The target was nitrogen regulatory protein P-II from Novosphingobium.

Target sequence: MIQTFTRKRIDILVDAPLTDWLVEKARQAGIPHHSLLPVHSGEGRSGTWRDDDGFGSVAKRMFVAVSNEEKVGHLLELLAPRIETHGLVITVYDVEVIRGERF

Starting antibody Fv, with heavy (HC) and light (LC) chains each numbered sequentially: VH: EVQLVESGGGLVKPGGSLRLSCAASGFTFSFYEMHWVRQTPEKRLEWVATITSDGEYKYFPDSVKGRFTISRDNAKNSLYLQMNSLRAEDTAVYYCARVRLSLSGGIYPITDVWGQGTTVTVSS VL: DIVMTQTPLSLSVTPGQPASISCKSSQRLRSVFTNNALNWYLQKPGQSPQLLIYYASRRASGVPDRFSGSGSGTDFTLKISRVEAEDVGVYYCMQDVNGRLTFGGGTKVEIK

Co-folded model of the target and the binder:
Amino acid sequence: MIQTFTRKRIDILVDAPLTDWLVEKARQAGIPHHSLLPVHSGEGRSGTWRDDDGFGSVAKRMFVAVSNEEKVGHLLELLAPRIETHGLVITVYDVEVIRGERF
Amino acid sequence: EVQLVESGGGLVKPGGSLRLSCAASGFTFSFYEMHWVRQTPEKRLEWVATITSDGEYKYFPDSVKGRFTISRDNAKNSLYLQMNSLRAEDTAVYYCARVRLSLSGGIYPITDVWGQGTTVTVSS
Amino acid sequence: DIVMTQTPLSLSVTPGQPASISCKSSQRLRSVFTNNALNWYLQKPGQSPQLLIYYASRRASGVPDRFSGSGSGTDFTLKISRVEAEDVGVYYCMQDVNGRLTFGGGTKVEIK
């Protein structure tokens, strides 16, 4: 029988130059493991972007992590003062994790 | 068990200074934003300070801004309130309180745990 | 600052009877995370405040289901369906918008 565990997944769209800052905040929150996904292009309230635009726009990354409610809540508290100024787009949702002992 | 224990209250003359401490136990203190809240003799509750979990941001109402400072030592699980230029209107029971984000069905900041309080009396 | 107006100032209630407490805010309660950053606390005699209701309507852990919260925008209500002796104390509403907390003036609930 396969056991699953309910955890929180957090996805954060962030400007590429801010990625190291975000990863450090995640480590402070107790979330050492993550994936960074390149974002080819997109459109938001402040305009459009592409990762191959040279000087015209800032490339974006998608930060993805799976953790528990306490740690994800801590990360959100650390990010809260900067959400608007850094243009962060954050989503949080429940996921089932097959190897939940590691999370 | 989550516990917060305030100390350092006492009697002080107007214009004096006092430093309050709050000792935390039973949770990972460094993960949580903290408040100081006071209760006046008239039983009104008034917010006096907030500090983020890493200490990077601090917030105060105008009534105490410039006179009170807040700090934390996450290695010692301790929160502090430095009160300077005290006035009679600062007489109150001072509580420390923890903020938790609940993520169940939304994102809800909750001031969920309060200490027992420490009494500060400012009088001639 | 957001002004929280709480009524009534006191209630004297026969055991087993309902009670209702109103809290009105001077502006809508919006935060970076939520639109209903309204909490209810009970301070029993000789104790510190304890959380009853958060997000206007969510009961905190261990709070009996005779306590219920409702409302949105600027008008909020706490109801106790059947008041018991252990419910005596002062009830406060609180808003947490932008981390700048303000409280209602309190409602003292007594058993007559």
């Amino acid at each position: 029988m396969i056991q699953t565990f309910t955890r929180k997944r957090i996805d954060i769209l962030v400007d590429a130059p801010l990625t190291d800052w975000l990863v450090e905040k995640a480590r402070q929150a107790g979330i050492p493991h993550h994936s960074l996904l390149p974002v080819h292009s997109g459109e938001g309230r402040s305009g459009t972007w592409r990762d191959d635009d040279g000087f015209g726009s800032v490339a974006k990354r998608m930060f993805v992590a799976v953790s528990n409610e306490e740690k994800v809540g801590h990360l959100l508290e650390l990010l809260a003062p900067r959400i608007e100024t850094h243009g962060l787009v954050i989503t949080v949702y429940d996921v089932e994790v097959i190897r939940g002992e590691r999370f | 068990e989550v516990q917060l224990v305030e100390s350092g209250g006492g009697l002080v003359k107007p214009g004096g200074s006092l430093r309050l401490s709050c000792a935390a136990s039973g949770f990972t203190f460094s993960f949580y934003e903290m408040h100081w809240v006071r209760q006046t003799p008239e039983k009104r509750l008034e917010w006096v300070a907030t500090i983020t979990s890493d200490g990077e941001y601090k917030y105060f109402p105008d009534s105490v801004k410039g006179r009170f400072t807040i700090s934390r030592d996450n290695a010692k699980n301790s929160l502090y309130l430095q009160m300077n230029s005290l006035r009679a209107e600062d007489t109150a029971v001072y509580y420390c309180a923890r903020v938790r984000l609940s993520l169940s069905g939304g994102i809800y900041p909750i001031t969920d745990v309060w200490g027992q309080g420490t009494t500060v009396t400012v009088s001639s | 600052d957001i002004v929280m107006t709480q009524t009534p100032l006191s209630l004297s209630v026969t055991p087993g009877q309902p009670a209702s407490i109103s809290c009105k805010s001077s502006q809508r309660l919006r935060s970076v995370f939520t639109n209903n950053a309204l909490n209810w606390y009970l301070q029993k005699p000789g104790q510190s405040p304890q959380l009853l209701i958060y997000y206007a309507s969510r009961r905190a852990s261990g709070v009996p289901d005779r306590f219920s919260g409702s409302g949105s925008g600027t008008d909020f209500t706490l109801k106790i369906s059947r008041v018991e002796a252990e419910d005596v104390g002062v009830y406060y509403c609180m808003q947490d918008v932008n981390g700048r907390l303000t409280f209602g003036g309190g409602t003292k609930v007594e058993i007559k």

All structures and binding outcomes described here were computed rather than measured.

## Variant 1

With tyrosine in place of HC Leu101, the binder's predicted affinity rose. In CDR-H3, both side chains lay against Gly73, Leu76 and Glu77 of a target helix. Glycine leaves a shallow hollow on a helix surface, which a flat ring may have covered better than leucine did. LC Val32 also gained contact with target Glu84, and LC Phe33 with target Ile83. This variant became the template, the design on which further swaps were made and against which they were judged.

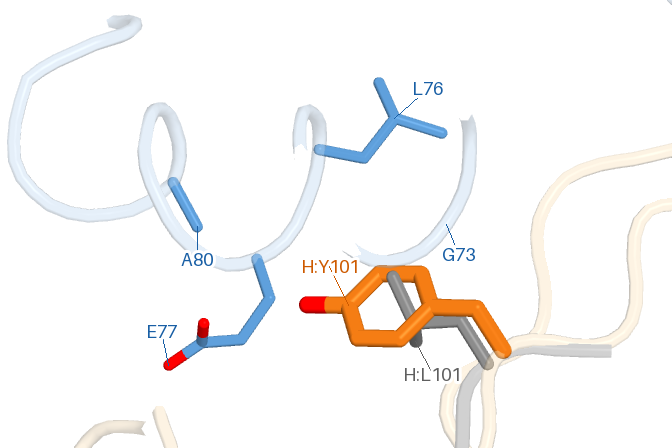
Tyrosine (orange) in place of HC Leu101 (gray), with target Gly73, Leu76, Glu77 and Ala80 (blue). Only one of the repeated predictions is pictured each time, with dashes for its possible hydrogen bonds; some don't hold up in repeat predictions, and the text doesn't count them.

## Variant 2

Glutamine in place of HC Tyr32 and glycine in place of HC Tyr101 were predicted to leave the Fv binding far less tightly. In the template, HC Tyr32 of CDR-H1 packed against and hydrogen-bonded to target Glu70, while HC Tyr101 covered the helix. The variant could not be placed reliably. Glycine removed a packing surface and may have loosened the loop, but the effects of the swaps were not separable.

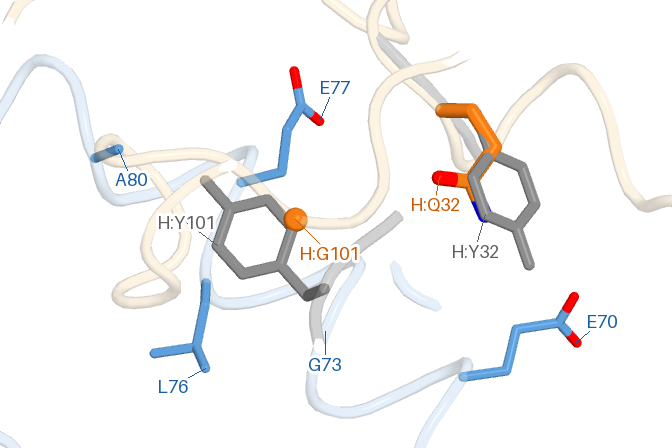
Glutamine in place of HC Tyr32 and glycine in place of HC Tyr101, overlaid on the template's pose, with target Glu70, Gly73, Leu76, Glu77 and Ala80.

## Variant 3

Computationally, the binder carrying arginine in place of HC Tyr59 and aspartate in place of HC Leu103 bound much less favorably than the template. HC Tyr59, in CDR-H2, had only grazed target Pro81. HC Leu103, in CDR-H3, had nestled against target Lys8, Glu69 and Val72, with backbone hydrogen bonds to Lys8 and Glu69. No dependable complex emerged. Placing a carboxylate by target Val72 and Glu69 was plausibly costly, although the arginine may have contributed.

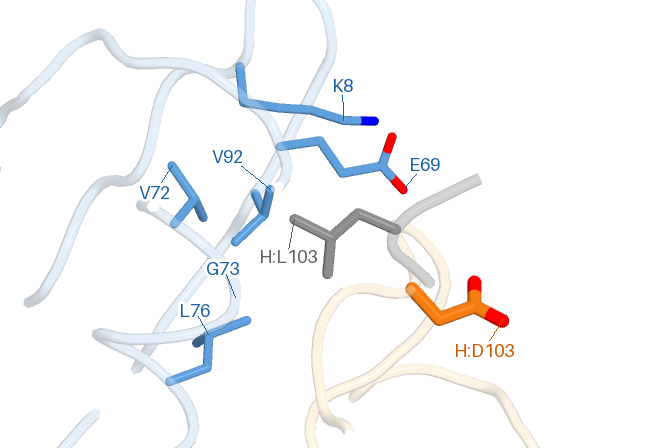
Aspartate in place of HC Leu103, with target Lys8, Glu69, Val72, Gly73, Leu76 and Val92.

## Variant 4

Relative to the template, glutamine in place of HC Tyr101 made the Fv a far poorer predicted binder. The ring's packing against target Gly73, Leu76 and Glu77 gave way to an uncertain binding mode. A flexible, polar amide was presumably ill suited to covering this partly nonpolar patch.

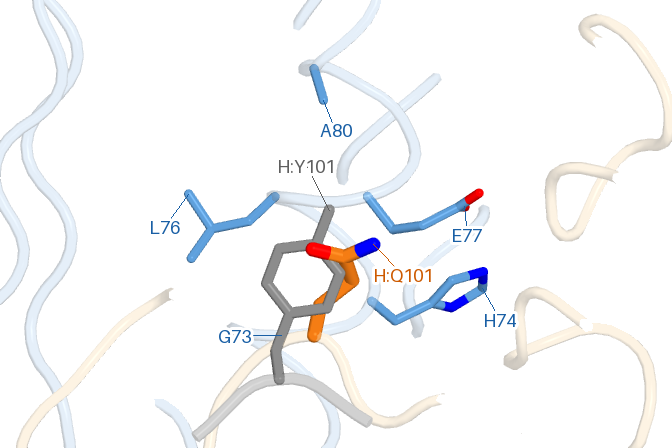
Glutamine in place of HC Tyr101, with target Gly73, His74, Leu76, Glu77 and Ala80.

## Variant 5

In a word, the prediction for threonine in place of HC Tyr32 and leucine in place of HC Tyr101 was worse. Threonine lost tyrosine's hold on target Glu70, which instead hydrogen-bonded to HC Thr28. Leucine still touched target Gly73, Leu76 and Glu77, but it reversed the swap of variant 1, which may account for the decline.

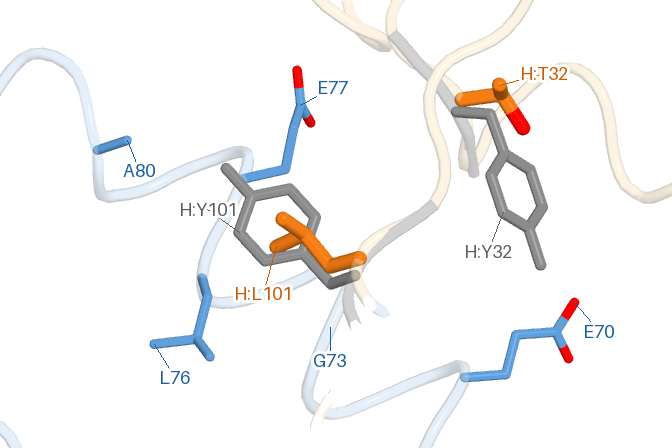
Threonine in place of HC Tyr32 and leucine in place of HC Tyr101, with target Glu70, Gly73, Leu76, Glu77 and Ala80.

## Variant 6

For asparagine in place of HC Tyr101, the computed binding verdict was strongly unfavorable. Tyrosine had spanned target Gly73, Leu76 and Glu77, whereas this variant had no well-defined position on the target. As with glutamine, a smaller, polar side chain seemed unable to stand in for the ring.

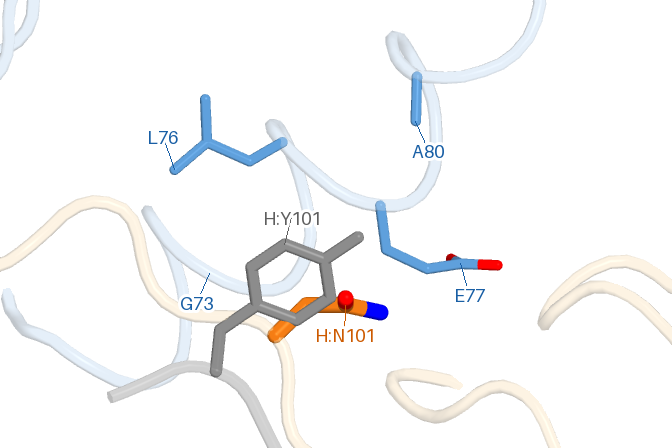
Asparagine in place of HC Tyr101, overlaid on the template's pose, with target Gly73, Leu76, Glu77 and Ala80.

## Variant 7

When the binder carried serine in place of HC Tyr32, its predicted affinity rose. Serine made no lasting target contact, giving up tyrosine's packing and hydrogen bond with target Glu70. However, HC Thr28 now hydrogen-bonded to that glutamate, and LC Val32 reached target Ile83. A smaller residue may have let CDR-H1 settle differently, as the same HC Thr28 bond had appeared with threonine in variant 5. This design, carrying HC Ser32 and Tyr101, became the template.

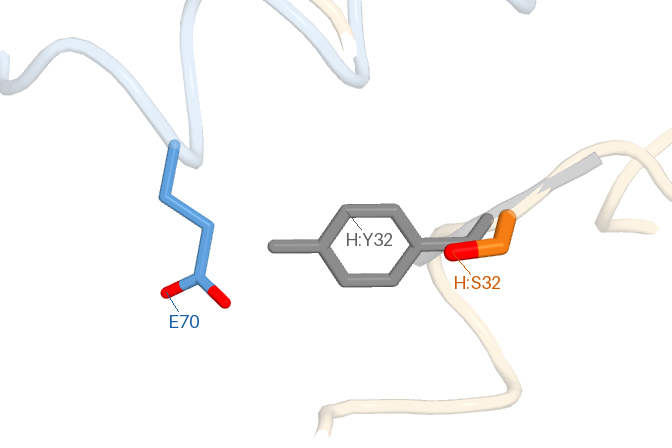
Serine in place of HC Tyr32, with target Glu70.

## Variant 8

Leucine in place of HC Tyr101 was predicted to leave the Fv binding far less tightly than the new template. Leucine kept the contacts with target Gly73, Leu76 and Glu77, and HC Ser30 gained a backbone hydrogen bond to target His74. LC Phe33, however, lost the contact with target Ile83 that had arrived in variant 1. The tyrosine may therefore have helped to seat the light chain as well.

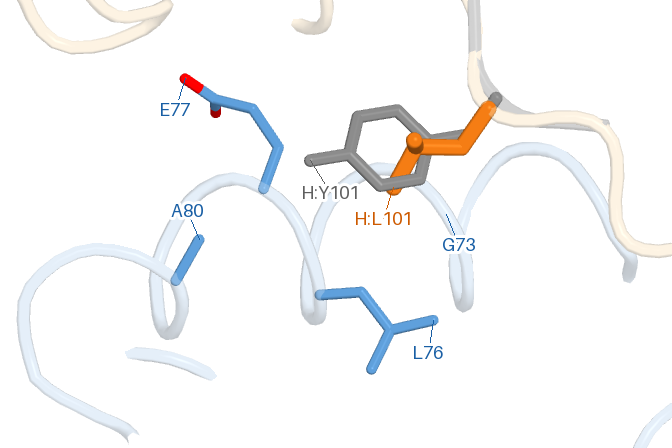
Leucine in place of HC Tyr101, with target Gly73, Leu76, Glu77 and Ala80.

## Variant 9

Computationally, the binder carrying lysine in place of HC Glu33 and aspartate in place of HC Leu103 bound much less favorably than the template. HC Glu33, in CDR-H1, had pressed against the like-charged target Glu77, so lysine offered a complementary charge, yet no credible arrangement resulted. As in variant 3, losing leucine's packing against target Lys8, Glu69 and Val72 was a possible cause, and lysine's own effect remained unknown.

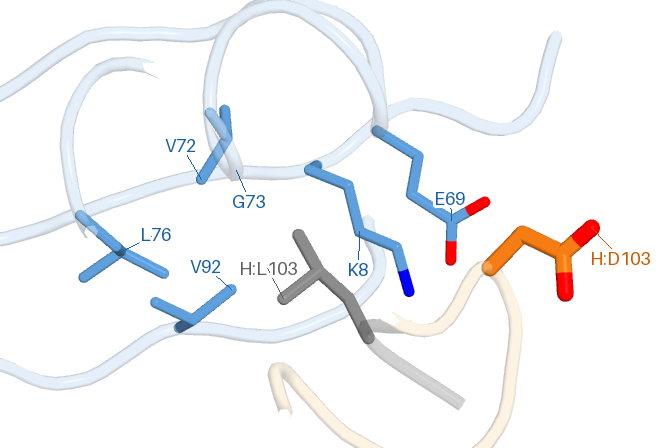
Aspartate in place of HC Leu103, overlaid on the template's pose, with target Lys8, Glu69, Val72, Gly73, Leu76 and Val92.

## Variant 10

Relative to the template, tryptophan in place of HC Tyr101 and methionine in place of LC Val32 made the Fv a poorer predicted binder. Tryptophan kept tyrosine's contacts and added target Ala80, while methionine, in CDR-L1, met target Ile83 and Glu84 as valine had. LC Phe33 lost its packing against target Leu76 and Ala80. Either larger side chain could have displaced it.

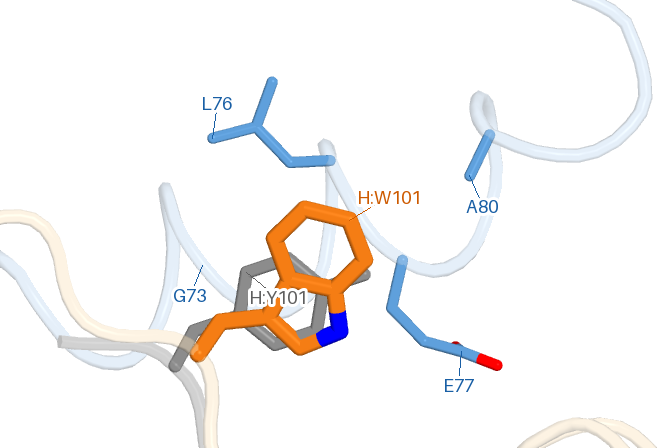
Tryptophan in place of HC Tyr101, with target Gly73, Leu76, Glu77 and Ala80.

## Variant 11

In brief, the prediction for tyrosines in place of HC Glu33 and HC Ser53 was much worse. Both original residues had met target Glu77, with HC Ser53 of CDR-H2 hydrogen-bonding to it and to target His74. The variant's placement was unresolved. Two bulky rings probably overcrowded this close polar junction, though neither was tested alone.

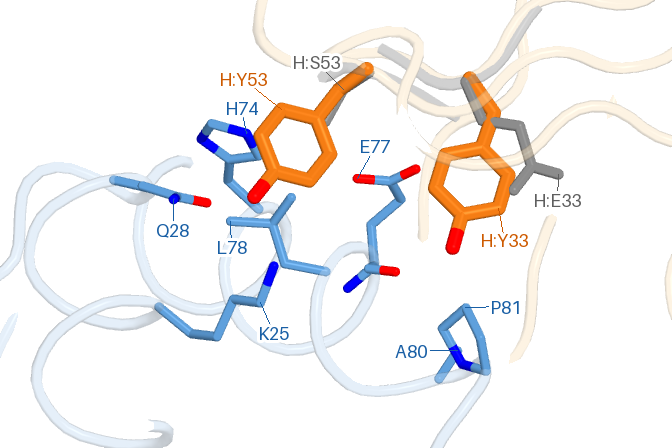
Tyrosines in place of HC Glu33 and HC Ser53, overlaid on the template's pose, with target Lys25, Gln28, His74, Glu77, Leu78, Ala80 and Pro81.

## Variant 12

For aspartate in place of HC Glu33, the modelled binding verdict was strongly unfavorable. Glutamate had packed against target Glu77 despite their shared charge, but aspartate yielded no trustworthy geometry. Shortening the side chain may have sacrificed packing while keeping the repulsion, although the contacts did not explain so large a loss.

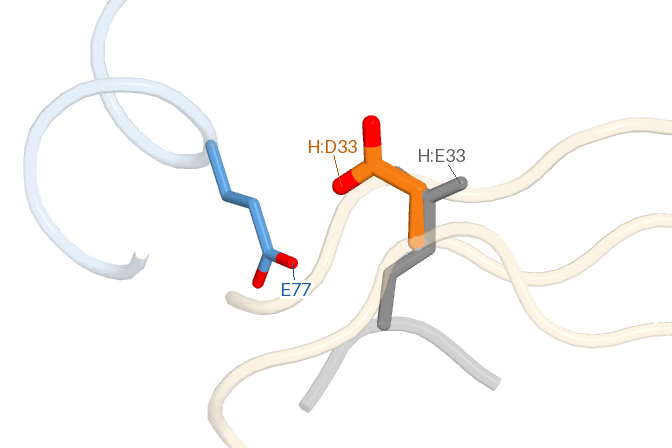
Aspartate in place of HC Glu33, with target Glu77.

## Variant 13

With serine in place of HC Glu33 and phenylalanine in place of HC Tyr57, the binder's predicted affinity rose. Serine stayed against target Glu77 and replaced the like-charge pairing with a hydrogen bond. In CDR-H2, phenylalanine kept the contact with target Pro81 and packed against target Arg82, to which tyrosine had hydrogen-bonded. HC Glu56 also regained a salt bridge with that arginine, seen in the starting design. Relief of repulsion was a reasonable explanation, but neither swap could be credited alone. Both were carried into the template.

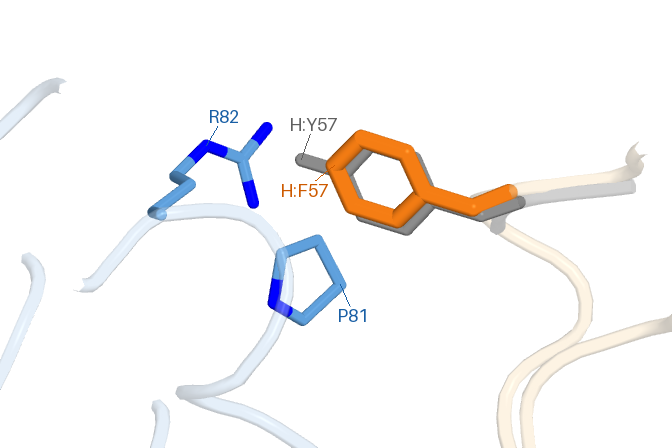
Phenylalanine in place of HC Tyr57, with target Pro81 and Arg82.

## Variant 14

Tryptophan in place of HC Ser53 and alanine in place of HC Ser104 were predicted to leave the Fv binding far less tightly. HC Ser53 had hydrogen-bonded to target His74 and Glu77, whereas HC Ser104, in CDR-H3, had merely brushed target Glu69. The new contacts could not be assigned with confidence. Together with variant 11, this suggested little room at HC position 53, though both variants included a second swap.

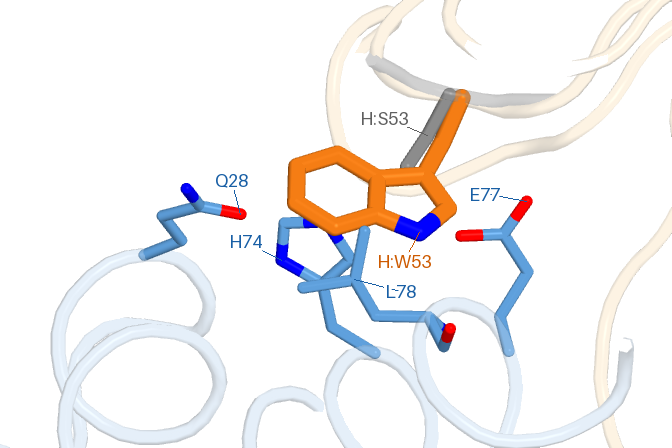
Tryptophan in place of HC Ser53, overlaid on the template's pose, with target Gln28, His74, Glu77 and Leu78.

## Variant 15

Computationally, the binder carrying tyrosine in place of HC Phe31 bound comparably to the template. Either ring at this CDR-H1 position rested against target Glu70 and His74, and the added hydroxyl apparently found no partner. The swap was not kept.

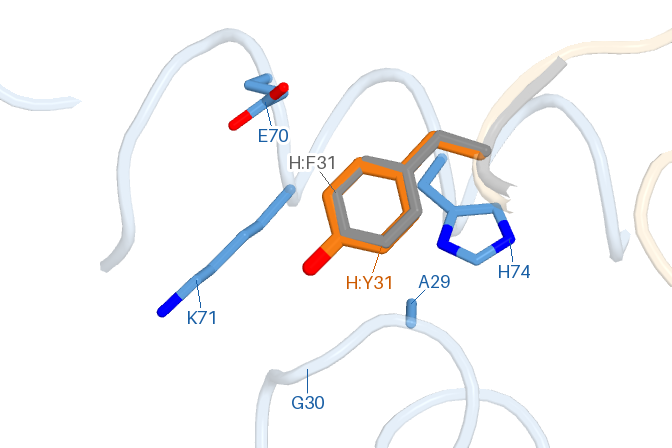
Tyrosine in place of HC Phe31, with target Ala29, Gly30, Glu70, Lys71 and His74.

## Variant 16

Relative to the template, arginine in place of HC Leu103 and asparagine in place of LC Val32 made the Fv a far poorer predicted binder. Leucine had packed against target Lys8, Glu69 and Val72, and valine against target Glu84. No convincing complex was obtained without them. Like aspartate, arginine may have been too polar for leucine's site, but the LC swap could also have mattered.

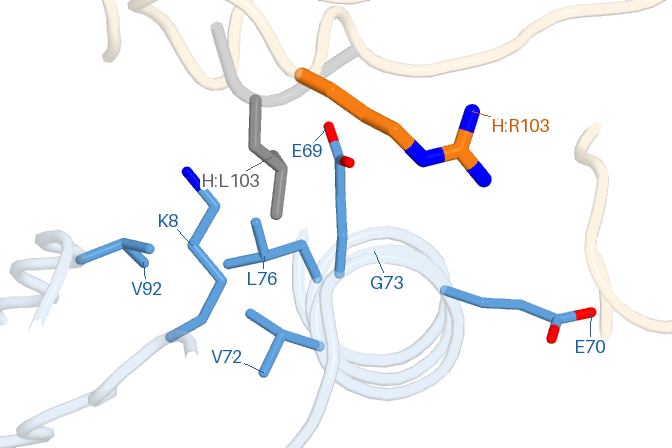
Arginine in place of HC Leu103, with target Lys8, Glu69, Glu70, Val72, Gly73, Leu76 and Val92.

## Variant 17

In a word, the prediction for tyrosine in place of HC Ser102 was neutral. Both residues at this CDR-H3 position only skimmed target Glu69, suggesting that the ring added little to the interface. Neighboring HC Leu103 gained contact with target Leu76 without clear benefit, and the template was retained.

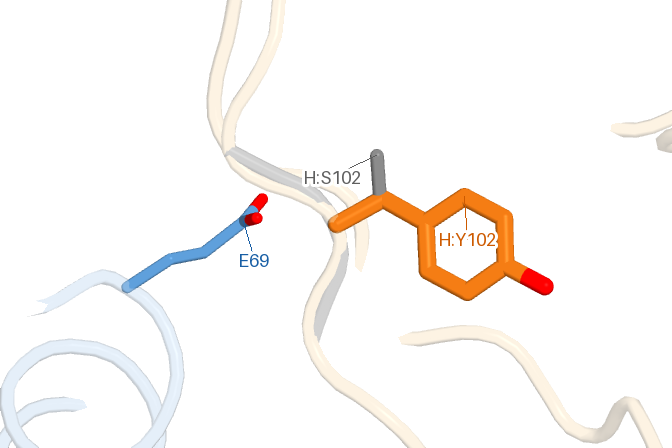
Tyrosine in place of HC Ser102, with target Glu69.

## Final design and target preferences

The best design was variant 13, carrying HC Ser32, Ser33, Phe57 and Tyr101 with an unchanged LC. It was predicted to bind far better than the starting Fv, and its interface was modelled with moderate confidence.

Final sequence: VH: EVQLVESGGGLVKPGGSLRLSCAASGFTFSFSSMHWVRQTPEKRLEWVATITSDGEFKYFPDSVKGRFTISRDNAKNSLYLQMNSLRAEDTAVYYCARVRYSLSGGIYPITDVWGQGTTVTVSS VL: DIVMTQTPLSLSVTPGQPASISCKSSQRLRSVFTNNALNWYLQKPGQSPQLLIYYASRRASGVPDRFSGSGSGTDFTLKISRVEAEDVGVYYCMQDVNGRLTFGGGTKVEIK

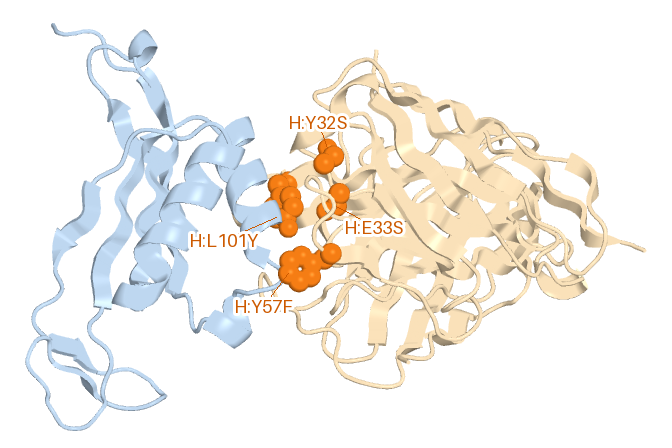
The final complex, with the target pale blue, the binder pale orange and side chains that differ from the start as orange spheres.

The predictions favored tyrosine at HC 101, over target Gly73, Leu76 and Glu77, and a small serine at HC 32, with HC Thr28 engaging target Glu70. Around target Glu77 they favored small, uncharged hydrogen-bond donors at HC 33 and 53, the gain with Ser33 coming jointly with HC Phe57 against target Pro81 and Arg82. The preferred interface also retained an aromatic ring at HC 31, nonpolar packing from HC Leu103, HC Ile107, LC Val32 and LC Phe33, and acidic HC Asp54 and Glu56 facing the target's Lys25 and Arg82 patch.

The predictions disfavored leucine or polar amides at HC 101 and aspartate at HC 33. On the evidence of paired swaps only, they also argued against glycine or tryptophan at HC 101, bulky rings at HC 53 and either charge at HC 103.